# Mutating a minibinder against a bacterial antibiotic biosynthesis monooxygenase

The target was a bacterial antibiotic biosynthesis monooxygenase.

Target sequence: MFIALYQWKVKEGYEKKFQEGWHRRTKEIYQNCGSFGSRLHQAEDGTWVAYAQWPDRRTYDAAQSIAVIDTDARMMFRESVEESYPDIYMNVVDDLLQAEEYL

Starting binder sequence: QPYPFKDFTKEQKILYLMSQIPAALKLLEEPPGLKSKPAEAFKKFAGMSEDEKEAKLQNMSDDELIELHKLYKELLRELKALQ

A model of the two together, with the target as the first chain:
Amino acid sequence: MFIALYQWKVKEGYEKKFQEGWHRRTKEIYQNCGSFGSRLHQAEDGTWVAYAQWPDRRTYDAAQSIAVIDTDARMMFRESVEESYPDIYMNVVDDLLQAEEYL
Amino acid sequence: QPYPFKDFTKEQKILYLMSQIPAALKLLEEPPGLKSKPAEAFKKFAGMSEDEKEAKLQNMSDDELIELHKLYKELLRELKALQ
Repeated sequence: MFIALYQWKVKEGYEKKFQEGWHRRTKEIYQNCGSFGSRLHQAEDGTWVAYAQWPDRRTYDAAQSIAVIDTDARMMFRESVEESYPDIYMNVVDDLLQAEEYL
Repeated sequence: QPYPFKDFTKEQKILYLMSQIPAALKLLEEPPGLKSKPAEAFKKFAGMSEDEKEAKLQNMSDDELIELHKLYKELLRELKALQ
């Protein structure tokens, strides 16, 4: 399983716009581009972090060339970002996450 | 706001598929001999110009466009199963 990790500094006062833009774009991606989904976090220092799961690198790479339909969501996201930190790409080596079905 | 492909306008569906067709054909390079329904559906576009692809998509019904998009997701599942 392939993991993309994204990190951003969000403009002060733009947090709701950022979250809406991220939500709508991420939903379009996982419904249409083959993603396994994503989770958005805010770190204790205020940095925003998204963790995205993909079947493999080639599915992730193919998705990068697919057209964006919700261009308003993309604009809301881009307008709210002050700084984008370097992406981190990873492969799952050992998976001990507890599935919801066991709780 | 259109999240599921079925809720896109026809123009948006065509725009999306115009980008998905090359993505599918690139994914198929690794197993070039794959003969499944999803693989064959996208291979029909191989060698077409952009104008030829767009004309073919314009002549498809809304249900046919939805089916082609569904076959893209089926192709992704099929390719993952072969890994």

All structures and outcomes here came from computer predictions, and none was measured in the laboratory.

## 1. p.Tyr16Asn

The binder mutation p.Tyr16Asn was predicted to be damaging. Tyr16, in helix 1, had packed against the target's Asn32, Ile66, Ala67 and Ile69, and with asparagine the binder could not be placed reliably. A short polar amide probably could not cover this largely nonpolar patch as the ring had.

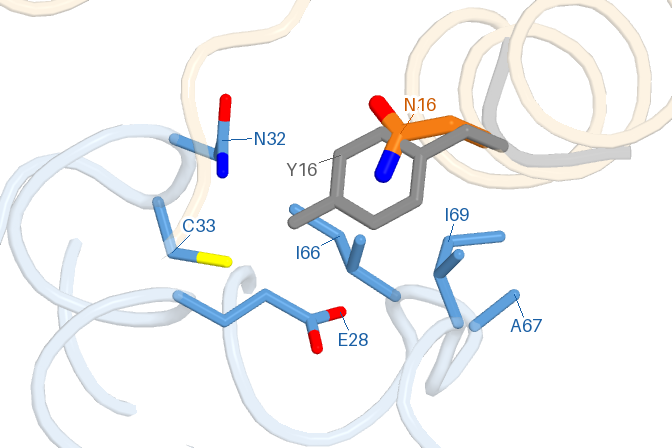
The p.Tyr16Asn variant laid onto the earlier pose, with the old side chain gray, the new one orange, and target residues including Asn32, Ile66 and Ile69 blue. Only one of the repeated predictions is pictured each time, with dashes for its possible hydrogen bonds; the text goes by what most predictions agree on, which may be fewer bonds.

## 2. p.Pro31Ser

In the next design, p.Pro31Ser was predicted to be tolerated. Proline and serine alike only grazed the target's Arg58 from this loop position. Binder Tyr3 gained a hydrogen bond to target Asp70 without evident benefit, and the starting sequence remained the working design.

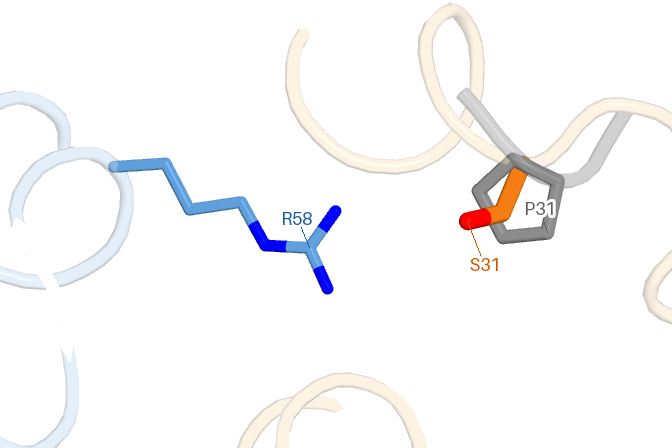
The p.Pro31Ser mutation beside target Arg58.

## 3. p.Leu76Ile

The prediction for p.Leu76Ile was a damaging one. Leu76, in binder helix 4, had rested against target Thr59, whereas the variant had no dependable binding position. Isoleucine is as large as leucine but branches closer to the backbone, so shape may have mattered here.

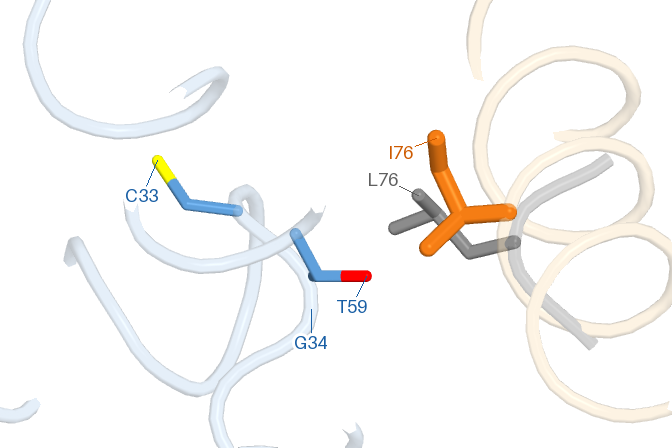
An overlay of p.Leu76Ile on the earlier pose, with target Cys33, Gly34 and Thr59.

## 4. p.Tyr16Arg

The mutation p.Tyr16Arg was predicted to be damaging. It left the arrangement of the complex uncertain. Arginine has the length that asparagine lacks, but it would bring a charge toward the target's Ile66 and Ile69. Together, these replacements suggested that the patch favored an uncharged aromatic ring.

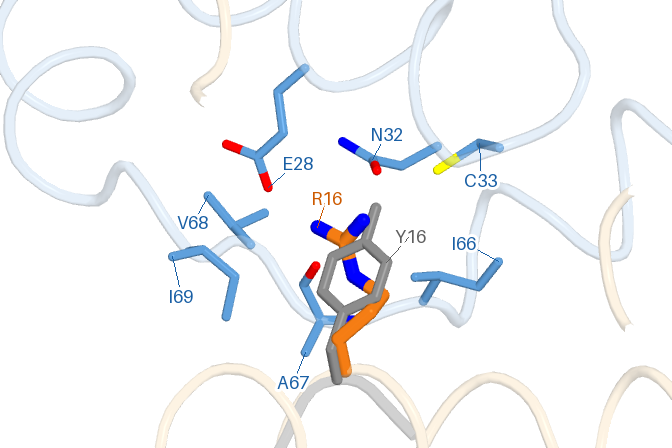
The p.Tyr16Arg variant on the earlier pose, near target Asn32, Ile66, Ala67 and Ile69.

## 5. p.Ser19Leu

In helix 1, p.Ser19Leu came out as damaging in the prediction. Binder Ser19 had sat against target Ile66 and Ala67 and hydrogen-bonded to the Ala67 backbone. Leucine has no hydroxyl and needs more room, either of which could explain why no convincing complex emerged.

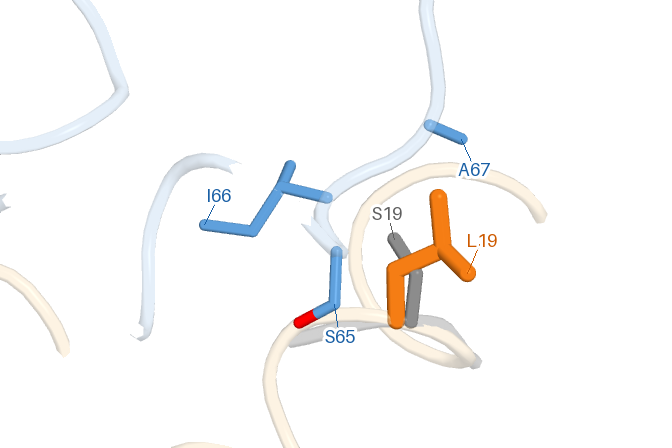
The p.Ser19Leu variant superimposed on the earlier pose, with target Ser65, Ile66 and Ala67.

## 6. p.Leu27Lys

A damaging effect was predicted for p.Leu27Lys. Leu27, in binder helix 1, had packed against Arg58 and Ala62 on a target helix, and the variant's placement was unreliable. Lysine would put a positive charge beside that arginine, plausibly trading nonpolar contact for repulsion.

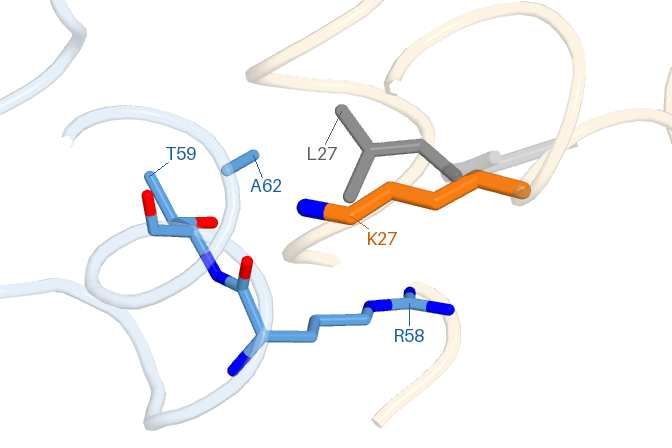
An overlay of p.Leu27Lys on the earlier pose, with target Arg58, Thr59 and Ala62.

## 7. p.Leu79Tyr

In helix 4, p.Leu79Tyr was predicted to be damaging. Binder Leu79 had hydrogen-bonded through its backbone to target Arg58, while the variant gave no trustworthy pose. Tyrosine has the same backbone atoms, so that bond alone did not explain the result, although a larger ring might have disturbed the local fit.

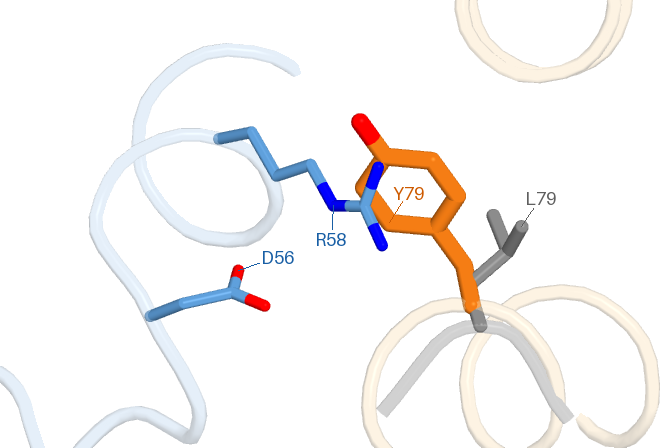
The p.Leu79Tyr variant on the earlier pose, beside target Asp56 and Arg58.

## 8. p.Tyr3Gln

The prediction classed p.Tyr3Gln as damaging. In the binder's N-terminal loop, Tyr3 had lain against target Arg24 and Lys27, with its backbone hydrogen-bonded to target Asn32. With glutamine, the binding geometry became doubtful. Aromatic rings pack well along arginine and lysine side chains, and losing this one may have loosened the loop.

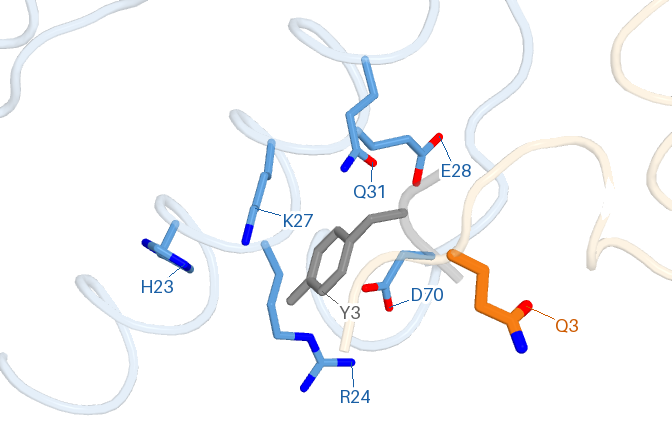
The p.Tyr3Gln mutation among target residues including Arg24, Lys27 and Gln31.

## 9. p.Glu30Lys

The charge reversal p.Glu30Lys was predicted to be tolerated. Binder Glu30 had only brushed target Arg58, whereas Lys30 hydrogen-bonded to it through the backbone. Elsewhere, binder His69 lost its hydrogen bond to target Asn32, perhaps offsetting the gain. The working design kept glutamate.

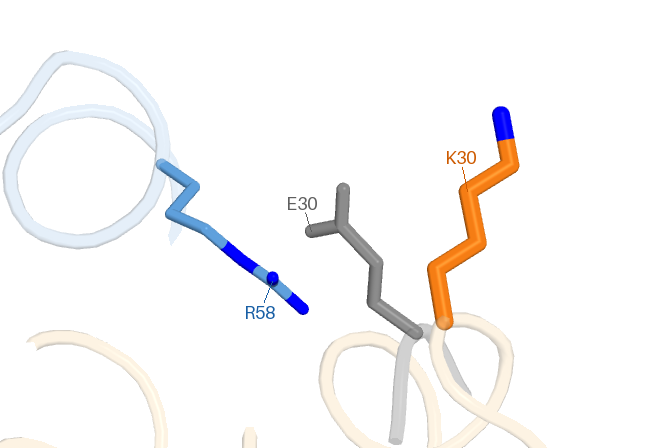
A close-up of p.Glu30Lys and target Arg58.

## 10. p.Gln12Glu

For p.Gln12Glu, the predicted effect was damaging. Gln12, in binder helix 1, had packed against target Ile69, and the variant could not be positioned with confidence. Glutamate has nearly the same shape, which pointed to the charge as a poor match for this hydrophobic neighbor.

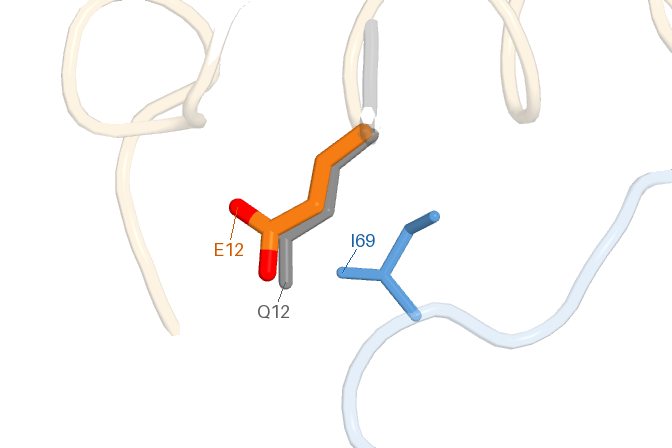
The p.Gln12Glu variant laid over the earlier pose, with target Ile69.

## 11. p.Phe8Met

The loop mutation p.Phe8Met was predicted to be damaging. Binder Phe8 had also leaned on target Ile69, and methionine left the pose unresolved. Being hydrophobic was apparently not enough, as a flexible chain offers a different packing surface from a flat, rigid ring.

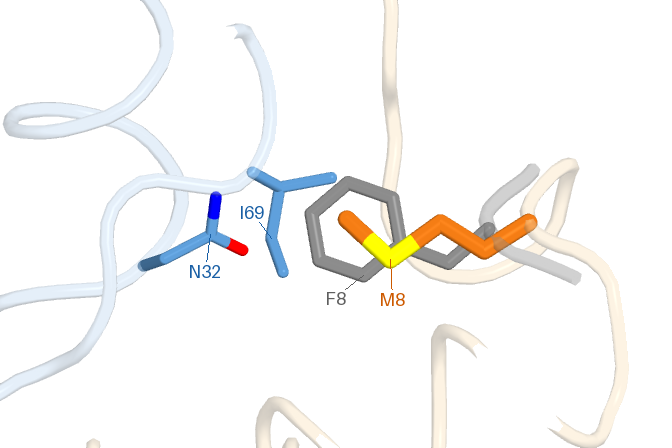
The p.Phe8Met mutation with target Asn32 and Ile69.

## 12. p.Gln1Asp

At the binder's N-terminus, p.Gln1Asp was predicted to be damaging. Gln1 had packed against target Arg24, but the variant yielded no reliable complex. Aspartate might have been expected to attract that arginine, so the contacts offered no clear explanation.

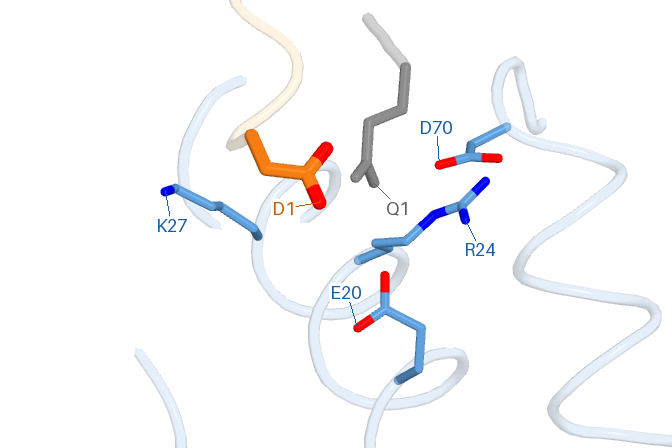
An overlay of p.Gln1Asp on the earlier pose, with target Glu20, Arg24, Lys27 and Asp70.

## 13. p.Pro31Glu

The mutation p.Pro31Glu was predicted to be strongly advantageous. Where binder Pro31 had hardly reached target Arg58, Glu31 formed a salt bridge with it, although binder Tyr72 lost its packing against target Ile66. Since serine had changed little at this position, the gain probably came from glutamate's charge and reach rather than from removing proline. This variant became the working design.

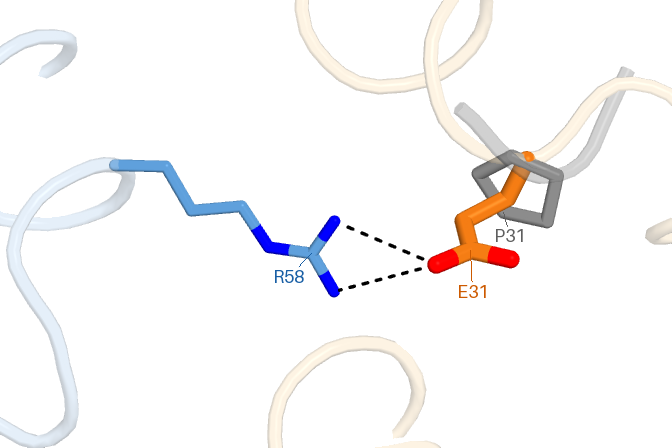
The p.Pro31Glu mutation next to target Arg58.

## 14. p.Leu76Ser

Added to the new working design, p.Leu76Ser was predicted to be severely damaging. Binder Leu76 had still packed against target Thr59, and with serine no credible pose remained. Taken with the isoleucine result, this suggested a need for both the nonpolar bulk and the shape of leucine.

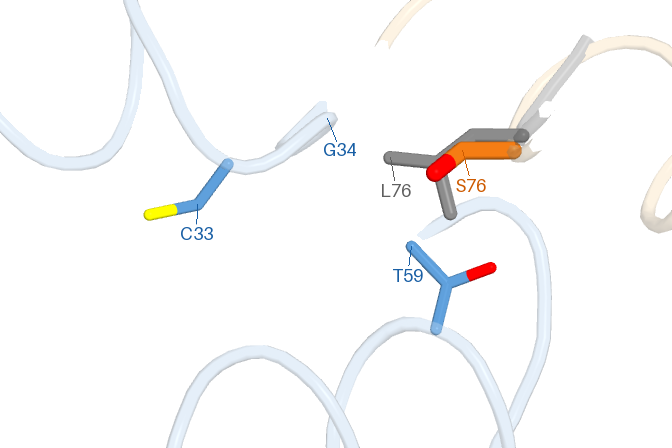
The p.Leu76Ser variant on the earlier pose, with target Cys33, Gly34 and Thr59.

## 15. p.Pro4Ser

For p.Pro4Ser, the prediction was highly advantageous. Binder Pro4 had made only glancing contact with target Gln31 and Asn32, whereas Ser4 hydrogen-bonded to Gln31. Binder Gln1 also gained packing against target Ile69. Unlike proline, serine can donate hydrogen bonds and leaves the backbone freer, which may have helped the loop settle. The working design now carried p.Pro4Ser/p.Pro31Glu.

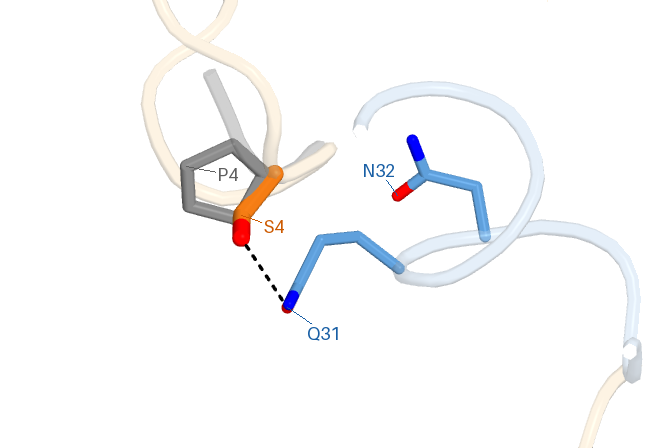
A close-up of p.Pro4Ser with target Gln31 and Asn32.

## 16. p.Tyr72Asn

In helix 4, p.Tyr72Asn was predicted to be strongly damaging. Binder Tyr72 had only skimmed target Asn32, Ala62 and Ile66, yet its replacement left the binder without a dependable placement. Such light contacts did not account for so large an effect. The ring may instead have supported the binder's own fold.

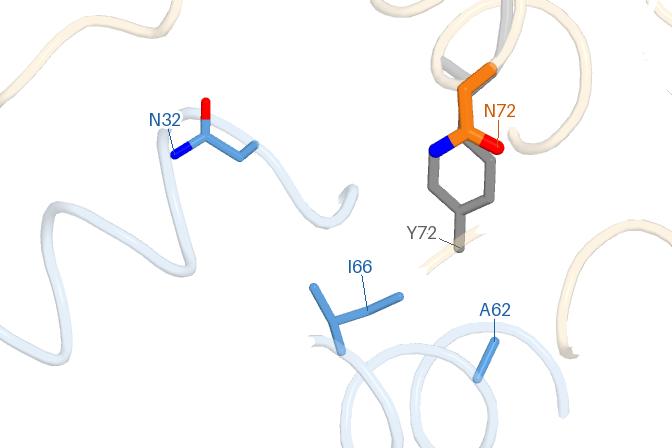
The p.Tyr72Asn variant superimposed on the earlier pose, with target Asn32, Ala62 and Ile66.

## 17. p.Lys80Ala

Shortening a side chain with p.Lys80Ala was predicted to be advantageous. Lys80, in binder helix 4, had packed against target Phe36 and Pro55, while Ala80 only brushed Pro55 and Asp56. Binder Leu27 also lost its packing against target Ala62. Lost contacts did not readily explain a gain, but holding a charged, flexible lysine against nonpolar residues may have been costly. The mutation joined the working design.

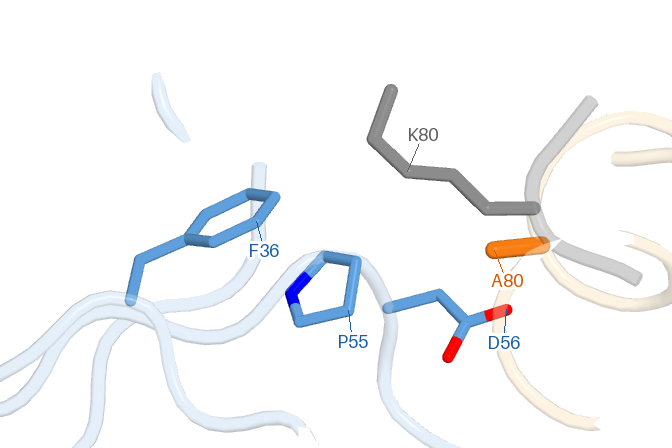
The p.Lys80Ala mutation with target Phe36, Pro55 and Asp56.

## 18. p.Arg77Ala

The prediction rated p.Arg77Ala as tolerated. Binder Arg77 had made marginal contact with target Phe36, and alanine made no consistent contact with the target. The arginine seemed to contribute little, but removing it brought no benefit and the mutation was not kept.

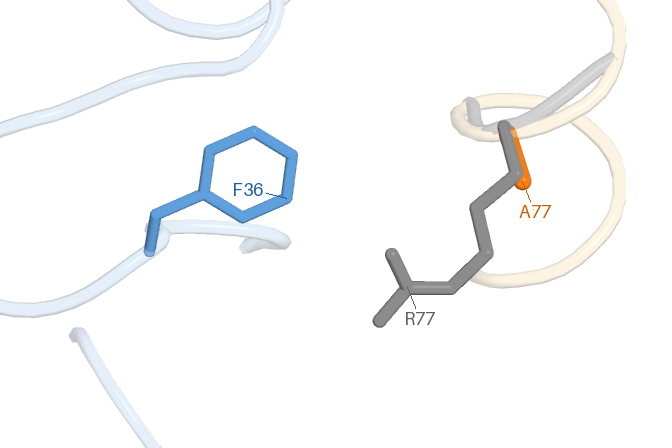
A close-up of p.Arg77Ala and target Phe36.

## 19. p.Gln20Ala

In helix 1, p.Gln20Ala was predicted to be tolerated. Binder Gln20 had packed against target Ile66, which alanine scarcely reached. Binder Leu15 gained packing against target Ala67, while binder Tyr16 exchanged its Ala67 contact for packing against target Cys33 and a hydrogen bond to the target's Asn32 backbone. Binder Gln1 lost its packing against target Ile69. These shifts may have balanced out, and the working design retained Gln20.

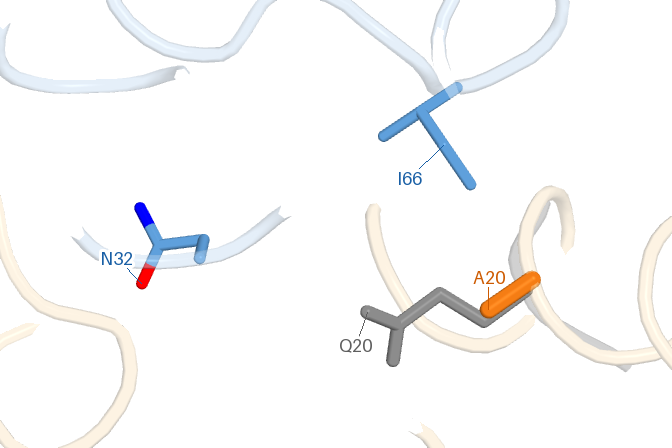
The p.Gln20Ala mutation beside target Asn32 and Ile66.

## The final design

The best design was p.Pro4Ser/p.Pro31Glu/p.Lys80Ala, a combination predicted to be strongly advantageous over the start, with a confidently modelled interface.

Final binder sequence: QPYSFKDFTKEQKILYLMSQIPAALKLLEEEPGLKSKPAEAFKKFAGMSEDEKEAKLQNMSDDELIELHKLYKELLRELAALQ

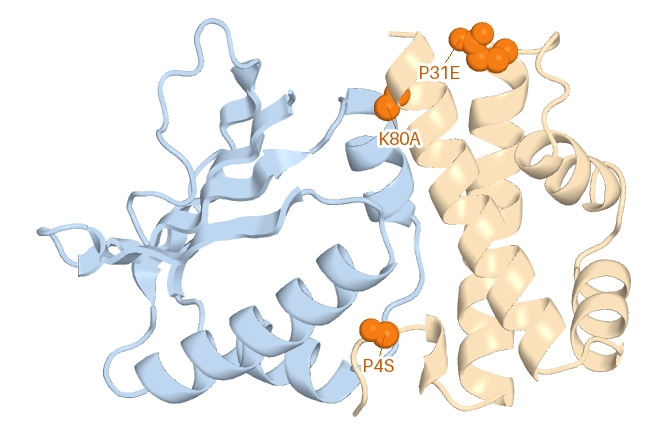
The whole final complex, with the target pale blue, the binder pale orange, and the side chains changed by p.Pro4Ser/p.Pro31Glu/p.Lys80Ala as orange spheres.

## What this target wants from a binder

The predictions favored close, uncharged packing over the target loop bearing Ile66, Ala67 and Ile69. On the binder, this meant aromatic rings at Phe8 and Tyr16, a neutral Gln12, and a small, hydrogen-bonding Ser19. Binder Gln20 could be shortened without evident cost.

Around target Arg58, they favored an acidic side chain at binder position 31 and leucines at 27 and 79. Binder Glu30 also formed a salt bridge with Arg58 in the final model, although lysine had been tolerated there before Glu31 was present. Along the target helix from Arg24 to Asn32, the preferred binder loop offered an aromatic Tyr3 and a hydrogen-bonding Ser4, with glutamine rather than aspartate at position 1.

In binder helix 4, the predictions favored alanine over lysine at 80 and the retention of Tyr72 and Leu76, even though neither was a prominent contact in the final model. Overall, they argued against removing the tested aromatic rings, adding charge beside target Ile69, putting lysine at binder position 27, or adding bulk at binder positions 19 and 79.